Consider a histidine, the first of two in a row, on a strand near the N-terminus of a bacterial antibiotic biosynthesis monooxygenase. This protein is our target, and the site runs from that strand across neighboring helices to a loop.

The target's sequence is: MSKVEHHSRNSEREVMLVISIQTIPGKGHEQIAAYEKLAPLVRAEQGCLQYDLHSVVGDENRFVLIERWASTEALATHDVTPHMIAADAHSPSFRVAPARVLQLVPDSLA

We start from this 70-residue minibinder: NAPPNWVHVVTVRLEEGEEMTREEAKRLAEEEAREVIRAGLGYPLVYATVRDSWNRVLYRARIKAKDVPQ

All the structures and outcomes here are computed predictions, and none is a laboratory measurement.

Our histidine is target His6. The binder's first strand pairs with the strand that carries it, through backbone hydrogen bonds stretching from target Lys3 to Ser11. The binder's second and third strands face the target's helices, including the acidic Glu73, Asp79 and Asp88. Each design mutates the current lead, the best binder so far.

## Design 1: V9I, E18D, K26E

With V9I, E18D and K26E, the design scores above the starting binder. On the binder's first strand, Ile9 keeps valine's backbone hydrogen bond with target His7, and its longer side chain now reaches target Arg9. In a binder loop, Asp18 gives up glutamate's hydrogen bond to the backbone of target Ser2, while helix position 26 has no stable contact before or after.

The added packing may help, but other contacts along the strand shift too, and no mutation is tested alone. All three carry forward.

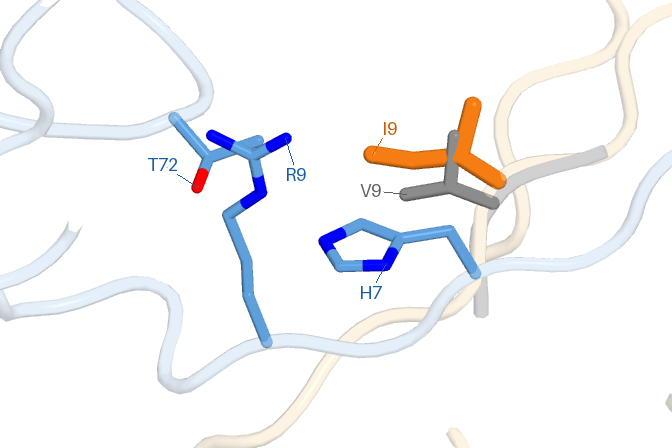
V9I with target His7, Arg9 and Thr72, showing the old side chain in gray, the new one in orange and target residues in blue. Only one of the repeated predictions is pictured each time, with dashes for its possible hydrogen bonds; the text counts only contacts that most of the models share.

## Design 2: W6R, L28F

W6R and L28F together score below the current lead. Binder Trp6 lies across target Ser8, Arg9 and Asn10, while Leu28, on the binder's helix, rests against target Val4. The variant cannot be placed reliably, so its contacts are unknown. Plausibly, arginine trades a broad ring for an unwelcome positive charge near target Arg9, or phenylalanine crowds target Val4.

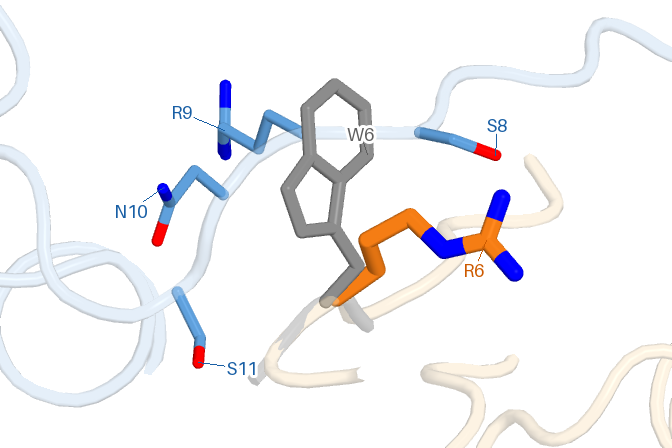
W6R beside target Ser8, Arg9, Asn10 and Ser11.

## Design 3: S53P, R60Q

Next come S53P and R60Q, and this design scores above the lead. On the binder's third strand, Gln60 retains arginine's packing and hydrogen bond to target Ala76. It loses the salt bridge to target Asp79 and leans on target Val80 instead. Binder Pro53, like the serine before it, only grazes target Pro98, though it may stiffen the end of the second strand.

Either mutation could supply the gain, but that salt bridge is evidently dispensable in this combination. Both join the lead.

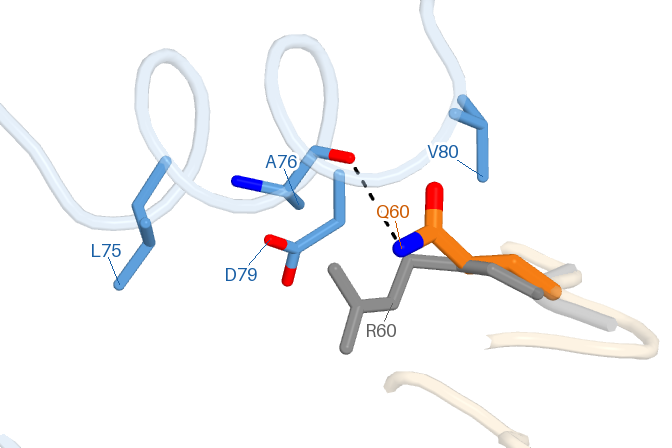
R60Q among target Leu75, Ala76, Asp79 and Val80.

## Design 4: D18P, Y47M, R51M

Combining D18P, Y47M and R51M gives a design that scores far below the lead. On the lead's second strand, Tyr47 covers target Thr72 and Ala76 and hydrogen-bonds to Glu73, while binder Arg51 makes the remaining salt bridge to target Asp79. In this lead's model, Asp18 also hydrogen-bonds to target Met1 and Ser2.

The variant has no dependable structure on the target. Methionine offers neither a hydroxyl nor a charge, so lost polar pairing is a reasonable suspect.

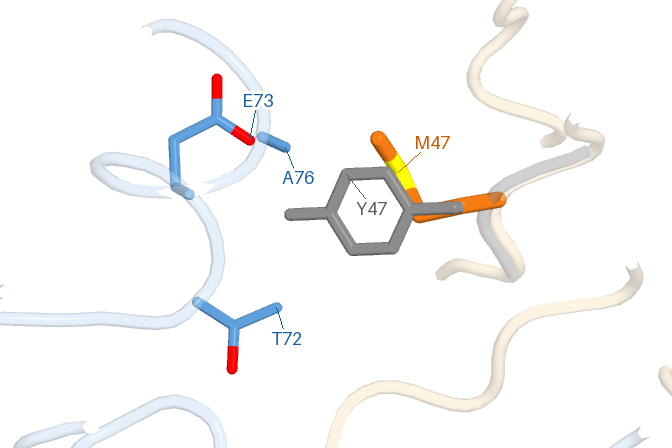
Y47M laid onto the earlier design's pose, with target Thr72, Glu73 and Ala76.

## Design 5: N5R, R13W, Y47T

The set N5R, R13W and Y47T scores far below the lead. Binder Asn5 and Arg13 sit at opposite ends of the paired strand, the first against target Ser11 and Glu12, the second in a salt bridge with target Glu5. Tryptophan cannot make that bridge, and threonine lacks the reach of binder Tyr47. Either loss could matter, although the prediction is too uncertain to show new contacts.

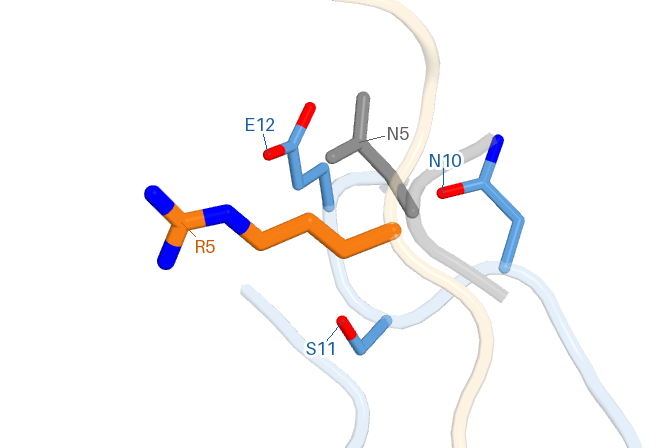
N5R near target Asn10, Ser11 and Glu12.

## Design 6: V36T, R56E

Now take V36T with R56E: the result scores far below the lead. Val36, on the binder's helix, only brushes target His6, whereas Arg56, on its third strand, lies against target Asp88. Glutamate there would put acid next to acid. Repulsion is a sensible inference, but we have no trustworthy pose to check, and a polar threonine might also disturb the binder's own packing.

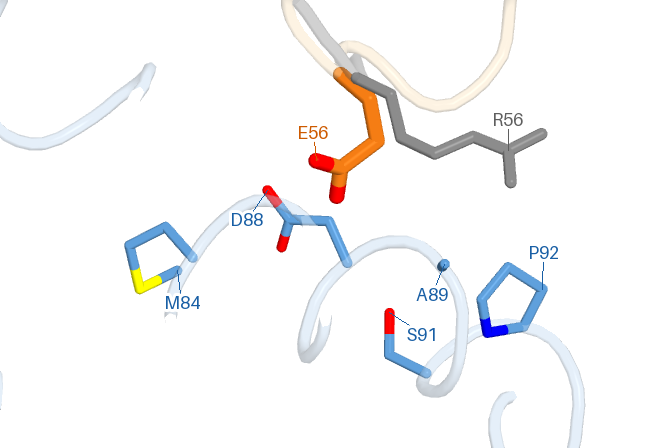
R56E overlaid on the earlier design's pose, with target Asp88, Ala89 and Pro92 among the residues drawn.

## Design 7: W6H, D18Q, W54F

Carrying W6H, D18Q and W54F, this design scores far below the lead. Here we can compare contacts directly. The lead's loop residue Trp54 spreads over target Pro92, Arg95, Ala97 and Pro98, while phenylalanine reaches only Pro92. The binder's new His6 keeps tryptophan's partners, but nearby binder His8 loses hydrogen bonds to target His7 and Ser8. Binder Gln18 merely skims the target's N-terminus, where aspartate makes hydrogen bonds.

The shrunken footprint suggests that ring size matters at binder position 54, though the other mutations may share the blame.

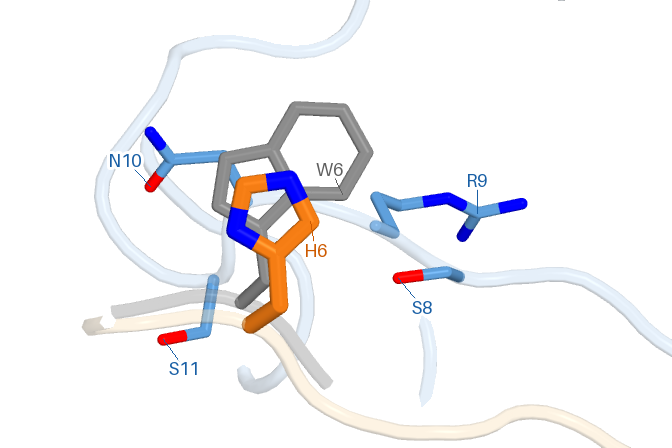
W6H alongside target Ser8, Arg9, Asn10 and Ser11.

## Design 8: N5S, R62Q

Pairing N5S with R62Q yields a design that scores far below the lead. On the binder's third strand, Arg62 forms a salt bridge with target Glu73 and a hydrogen bond to target Thr77. Binder Asn5 holds target Ser11 through backbone hydrogen bonds, which serine could in principle keep. That makes the missing charge the likelier cause, although the variant's placement is unresolved.

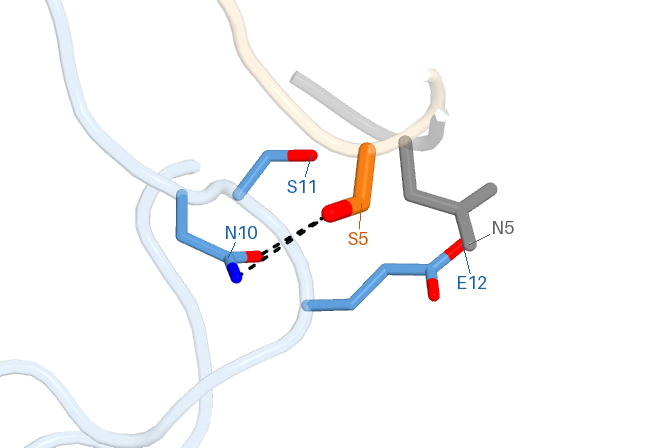
N5S with target Asn10, Ser11 and Glu12.

## Design 9: V36I, R51L, R56L

With V36I, R51L and R56L, the binder scores far below the lead. Leucines replace the arginines facing target Asp79 and Asp88, and isoleucine adds bulk at a position that hardly meets the target. No convincing complex emerges. Leucine cannot pair with a carboxylate, so this acidic surface probably gains little from a greasier partner.

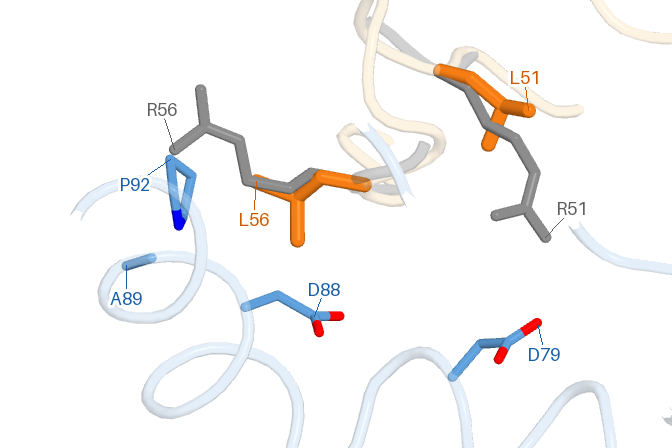
R56L and R51L laid onto the earlier design's pose, with target Asp79, Asp88, Ala89 and Pro92.

## Design 10: W54E, R56K

W54E plus R56K scores far below the lead. The new contacts cannot be read with confidence, but the old ones offer a clue. Binder Trp54 covers a patch rich in proline and alanine, which should suit a flat ring better than a carboxylate. Lysine preserves the positive charge near target Asp88, yet we cannot tell whether it would be tolerated alone.

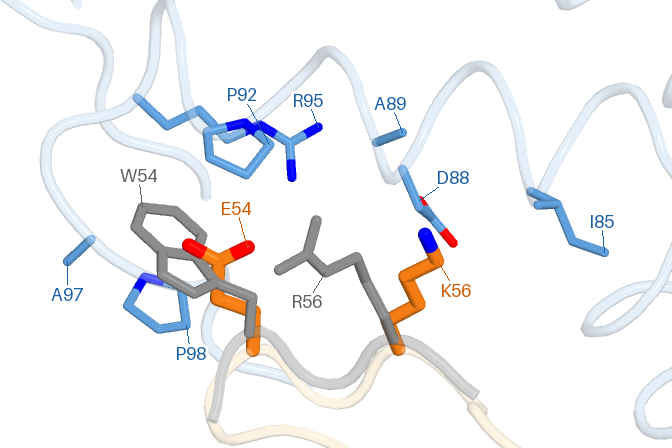
W54E and R56K on the earlier design's pose, with target residues including Asp88, Pro92, Arg95, Ala97 and Pro98.

## Design 11: D52G, Y59H

The design bearing D52G and Y59H scores above the lead. Neither position, on the binder's second and third strands respectively, makes a lasting target contact before or after, and binder Val57 loses its packing against target Val80. The contacts do not explain this gain; an effect on the binder's own fold is possible. Both mutations carry forward into the current lead.

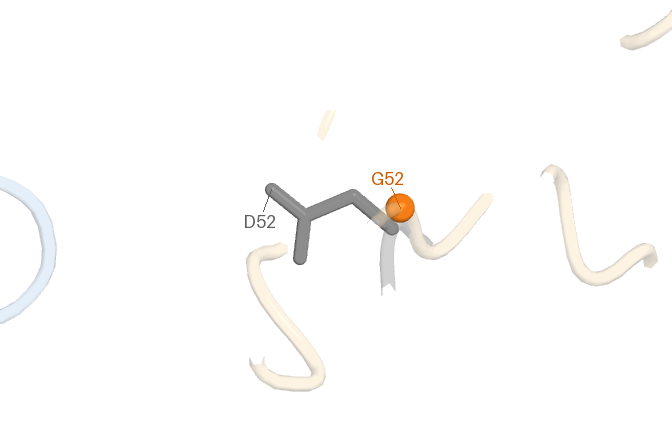
D52G, with no target residue close enough to be drawn.

## Design 12: R56N, Q60R, R62E

Introduce R56N, Q60R and R62E, and the design scores far below the new lead. Binder Arg60 regains its salt bridge with target Asp79, though without glutamine's hydrogen bond to the backbone of target Ala76. Binder Asn56 scarcely reaches target Asp88, where arginine contacts both Asp88 and Ala89. And binder Glu62 places a negative charge beside target Glu73, replacing attraction with likely repulsion. The restored bridge apparently cannot make up for the rest.

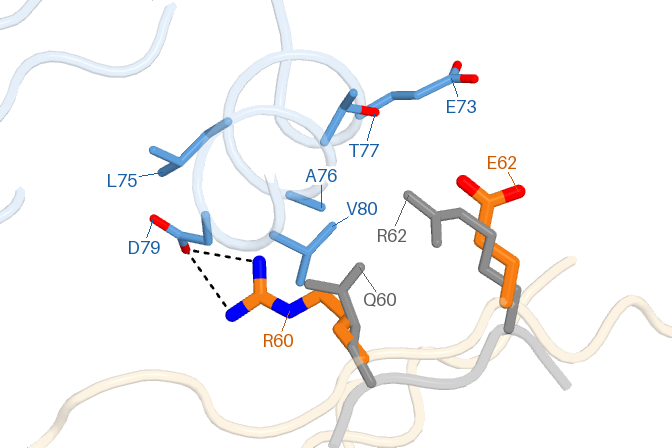
Q60R and R62E with target Glu73, Leu75, Ala76, Thr77, Asp79 and Val80.

## Design 13: D18S, Y47Q, R62T

D18S, Y47Q and R62T together score far below the lead. Binder Asp18 has no persistent contact in this lead, but binder Tyr47 and Arg62 both engage target Glu73. Removing the ring and the charge at once plausibly undoes the fit against that helix, though the model settles on no clear arrangement.

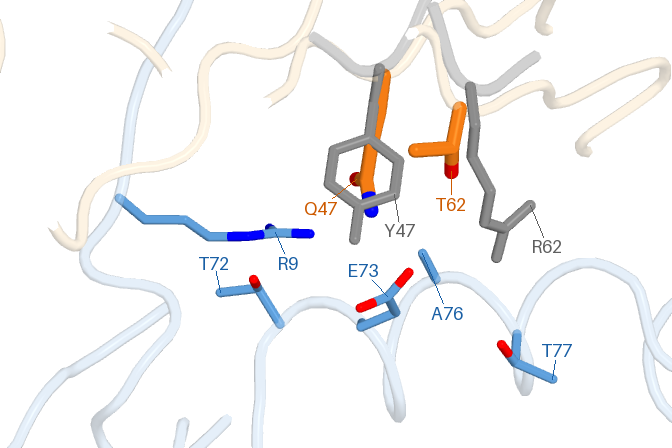
Y47Q and R62T with target Arg9, Thr72, Glu73, Ala76 and Thr77.

## Design 14: V7I, V10F, D18L

Here the mutations are V7I, V10F and D18L, and the design scores far below the lead. Binder Val7 pairs its backbone with target Arg9 and touches target Ser11, while binder Val10 sits at the fringe of target Val4, Glu5 and His6. Larger side chains might crowd the strand pairing or the binder's core, and binder Leu18 puts a nonpolar group on a loop with no regular partner. Without a reliable pose, these remain guesses.

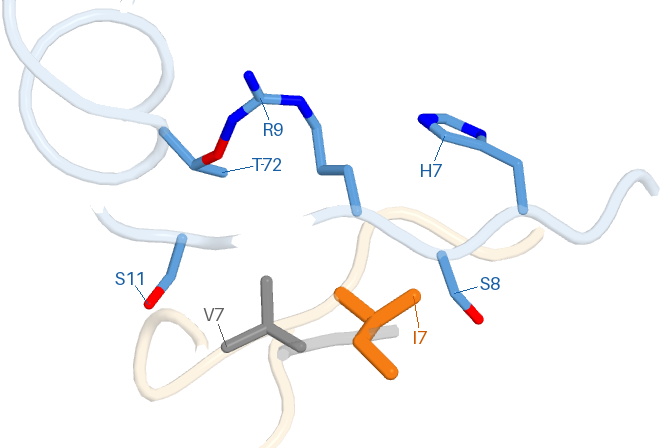
V7I overlaid on the earlier design's pose, with target His7, Ser8, Arg9, Ser11 and Thr72.

## Design 15: H8Y, W54Y

Two aromatic swaps, H8Y and W54Y, score far below the lead. Binder His8 nestles against target His6 and His7, hydrogen-bonding to target His6, Ser8 and the His7 backbone. Tyrosine is longer and lacks those ring nitrogens, while at binder position 54 it offers less surface than tryptophan. The variant's position is uncertain, and either mismatch could be responsible.

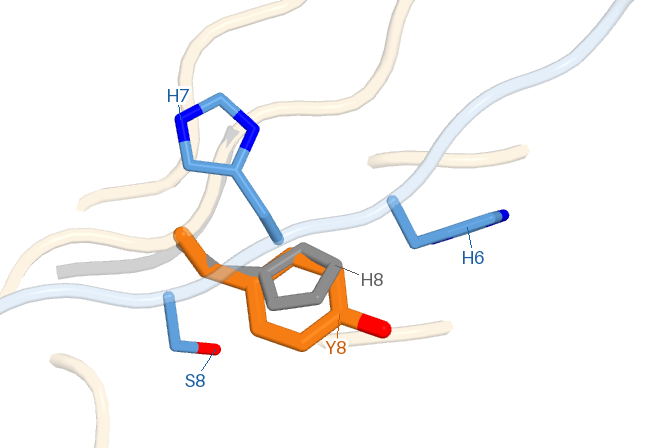
H8Y laid onto the earlier design's pose, with target His6, His7 and Ser8.

## Design 16: A2P, E32A, R62E

With A2P, E32A and R62E, the design scores far below the lead. Binder Ala2 has no consistent target contact, and Glu32, on the binder's helix, rests on target Val4, which alanine may not reach. No credible pose results, but reversing the charge opposite target Glu73 is again a likely contributor. Every design that replaces binder Arg62 falls sharply, always in company with other mutations.

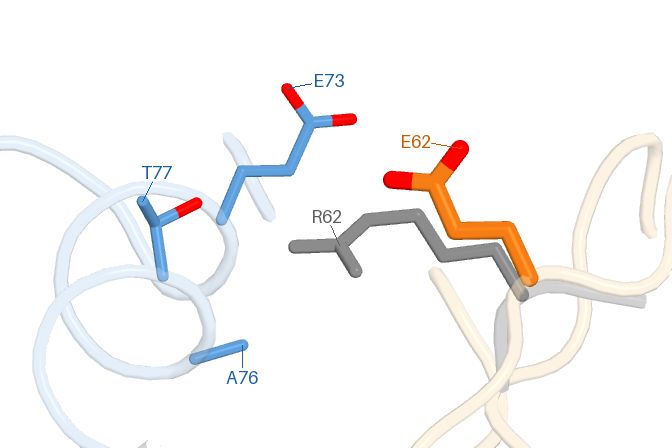
R62E beside target Glu73, Ala76 and Thr77.

## What this target wants

The best binder overall is design 11, which carries V9I, E18D, K26E, D52G, S53P, Y59H and R60Q. It scores far above the start, and its interface is predicted with confidence.

Its sequence is: NAPPNWVHIVTVRLEEGDEMTREEAERLAEEEAREVIRAGLGYPLVYATVRGPWNRVLHQARIKAKDVPQ

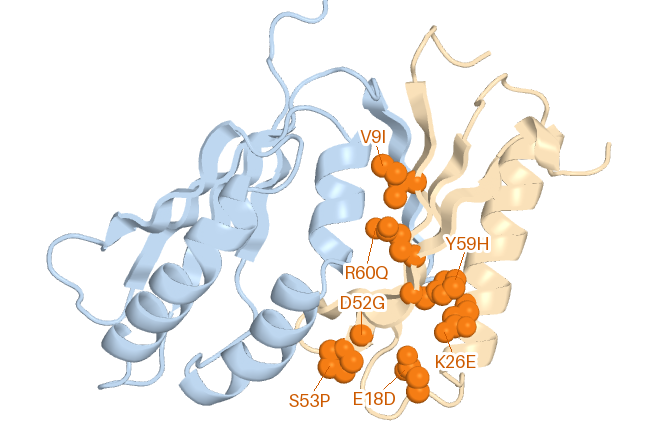
The whole final complex, with the target in pale blue, the binder in pale orange and side chains that differ from the start as orange spheres.

Because mutations always arrive in groups, our lessons about single positions are inferences. First, the predictions favor a binder segment, from Asn5 to Arg13, that pairs with the target's N-terminal strand. It carries a broad ring at 6, a hydrogen-bonding histidine at 8, isoleucine at 9, small valines at 7 and 10, and arginine at 13 facing target Glu5. Binder Leu28 and Glu32 add packing against target Val4.

Second, they favor polar partners for the acidic helices: binder Tyr47 and Arg62 at target Glu73, binder Arg51 at target Asp79, and binder Arg56 against target Asp88. Neutral glutamine serves at binder position 60. Third, they favor tryptophan at binder position 54, spanning the patch between target Pro92 and Pro98.

For predicted binding, then, avoid acids opposite the target's acids, neutral replacements for those arginines, smaller side chains in place of the interface aromatics, and large added rings in the middle of the paired strand.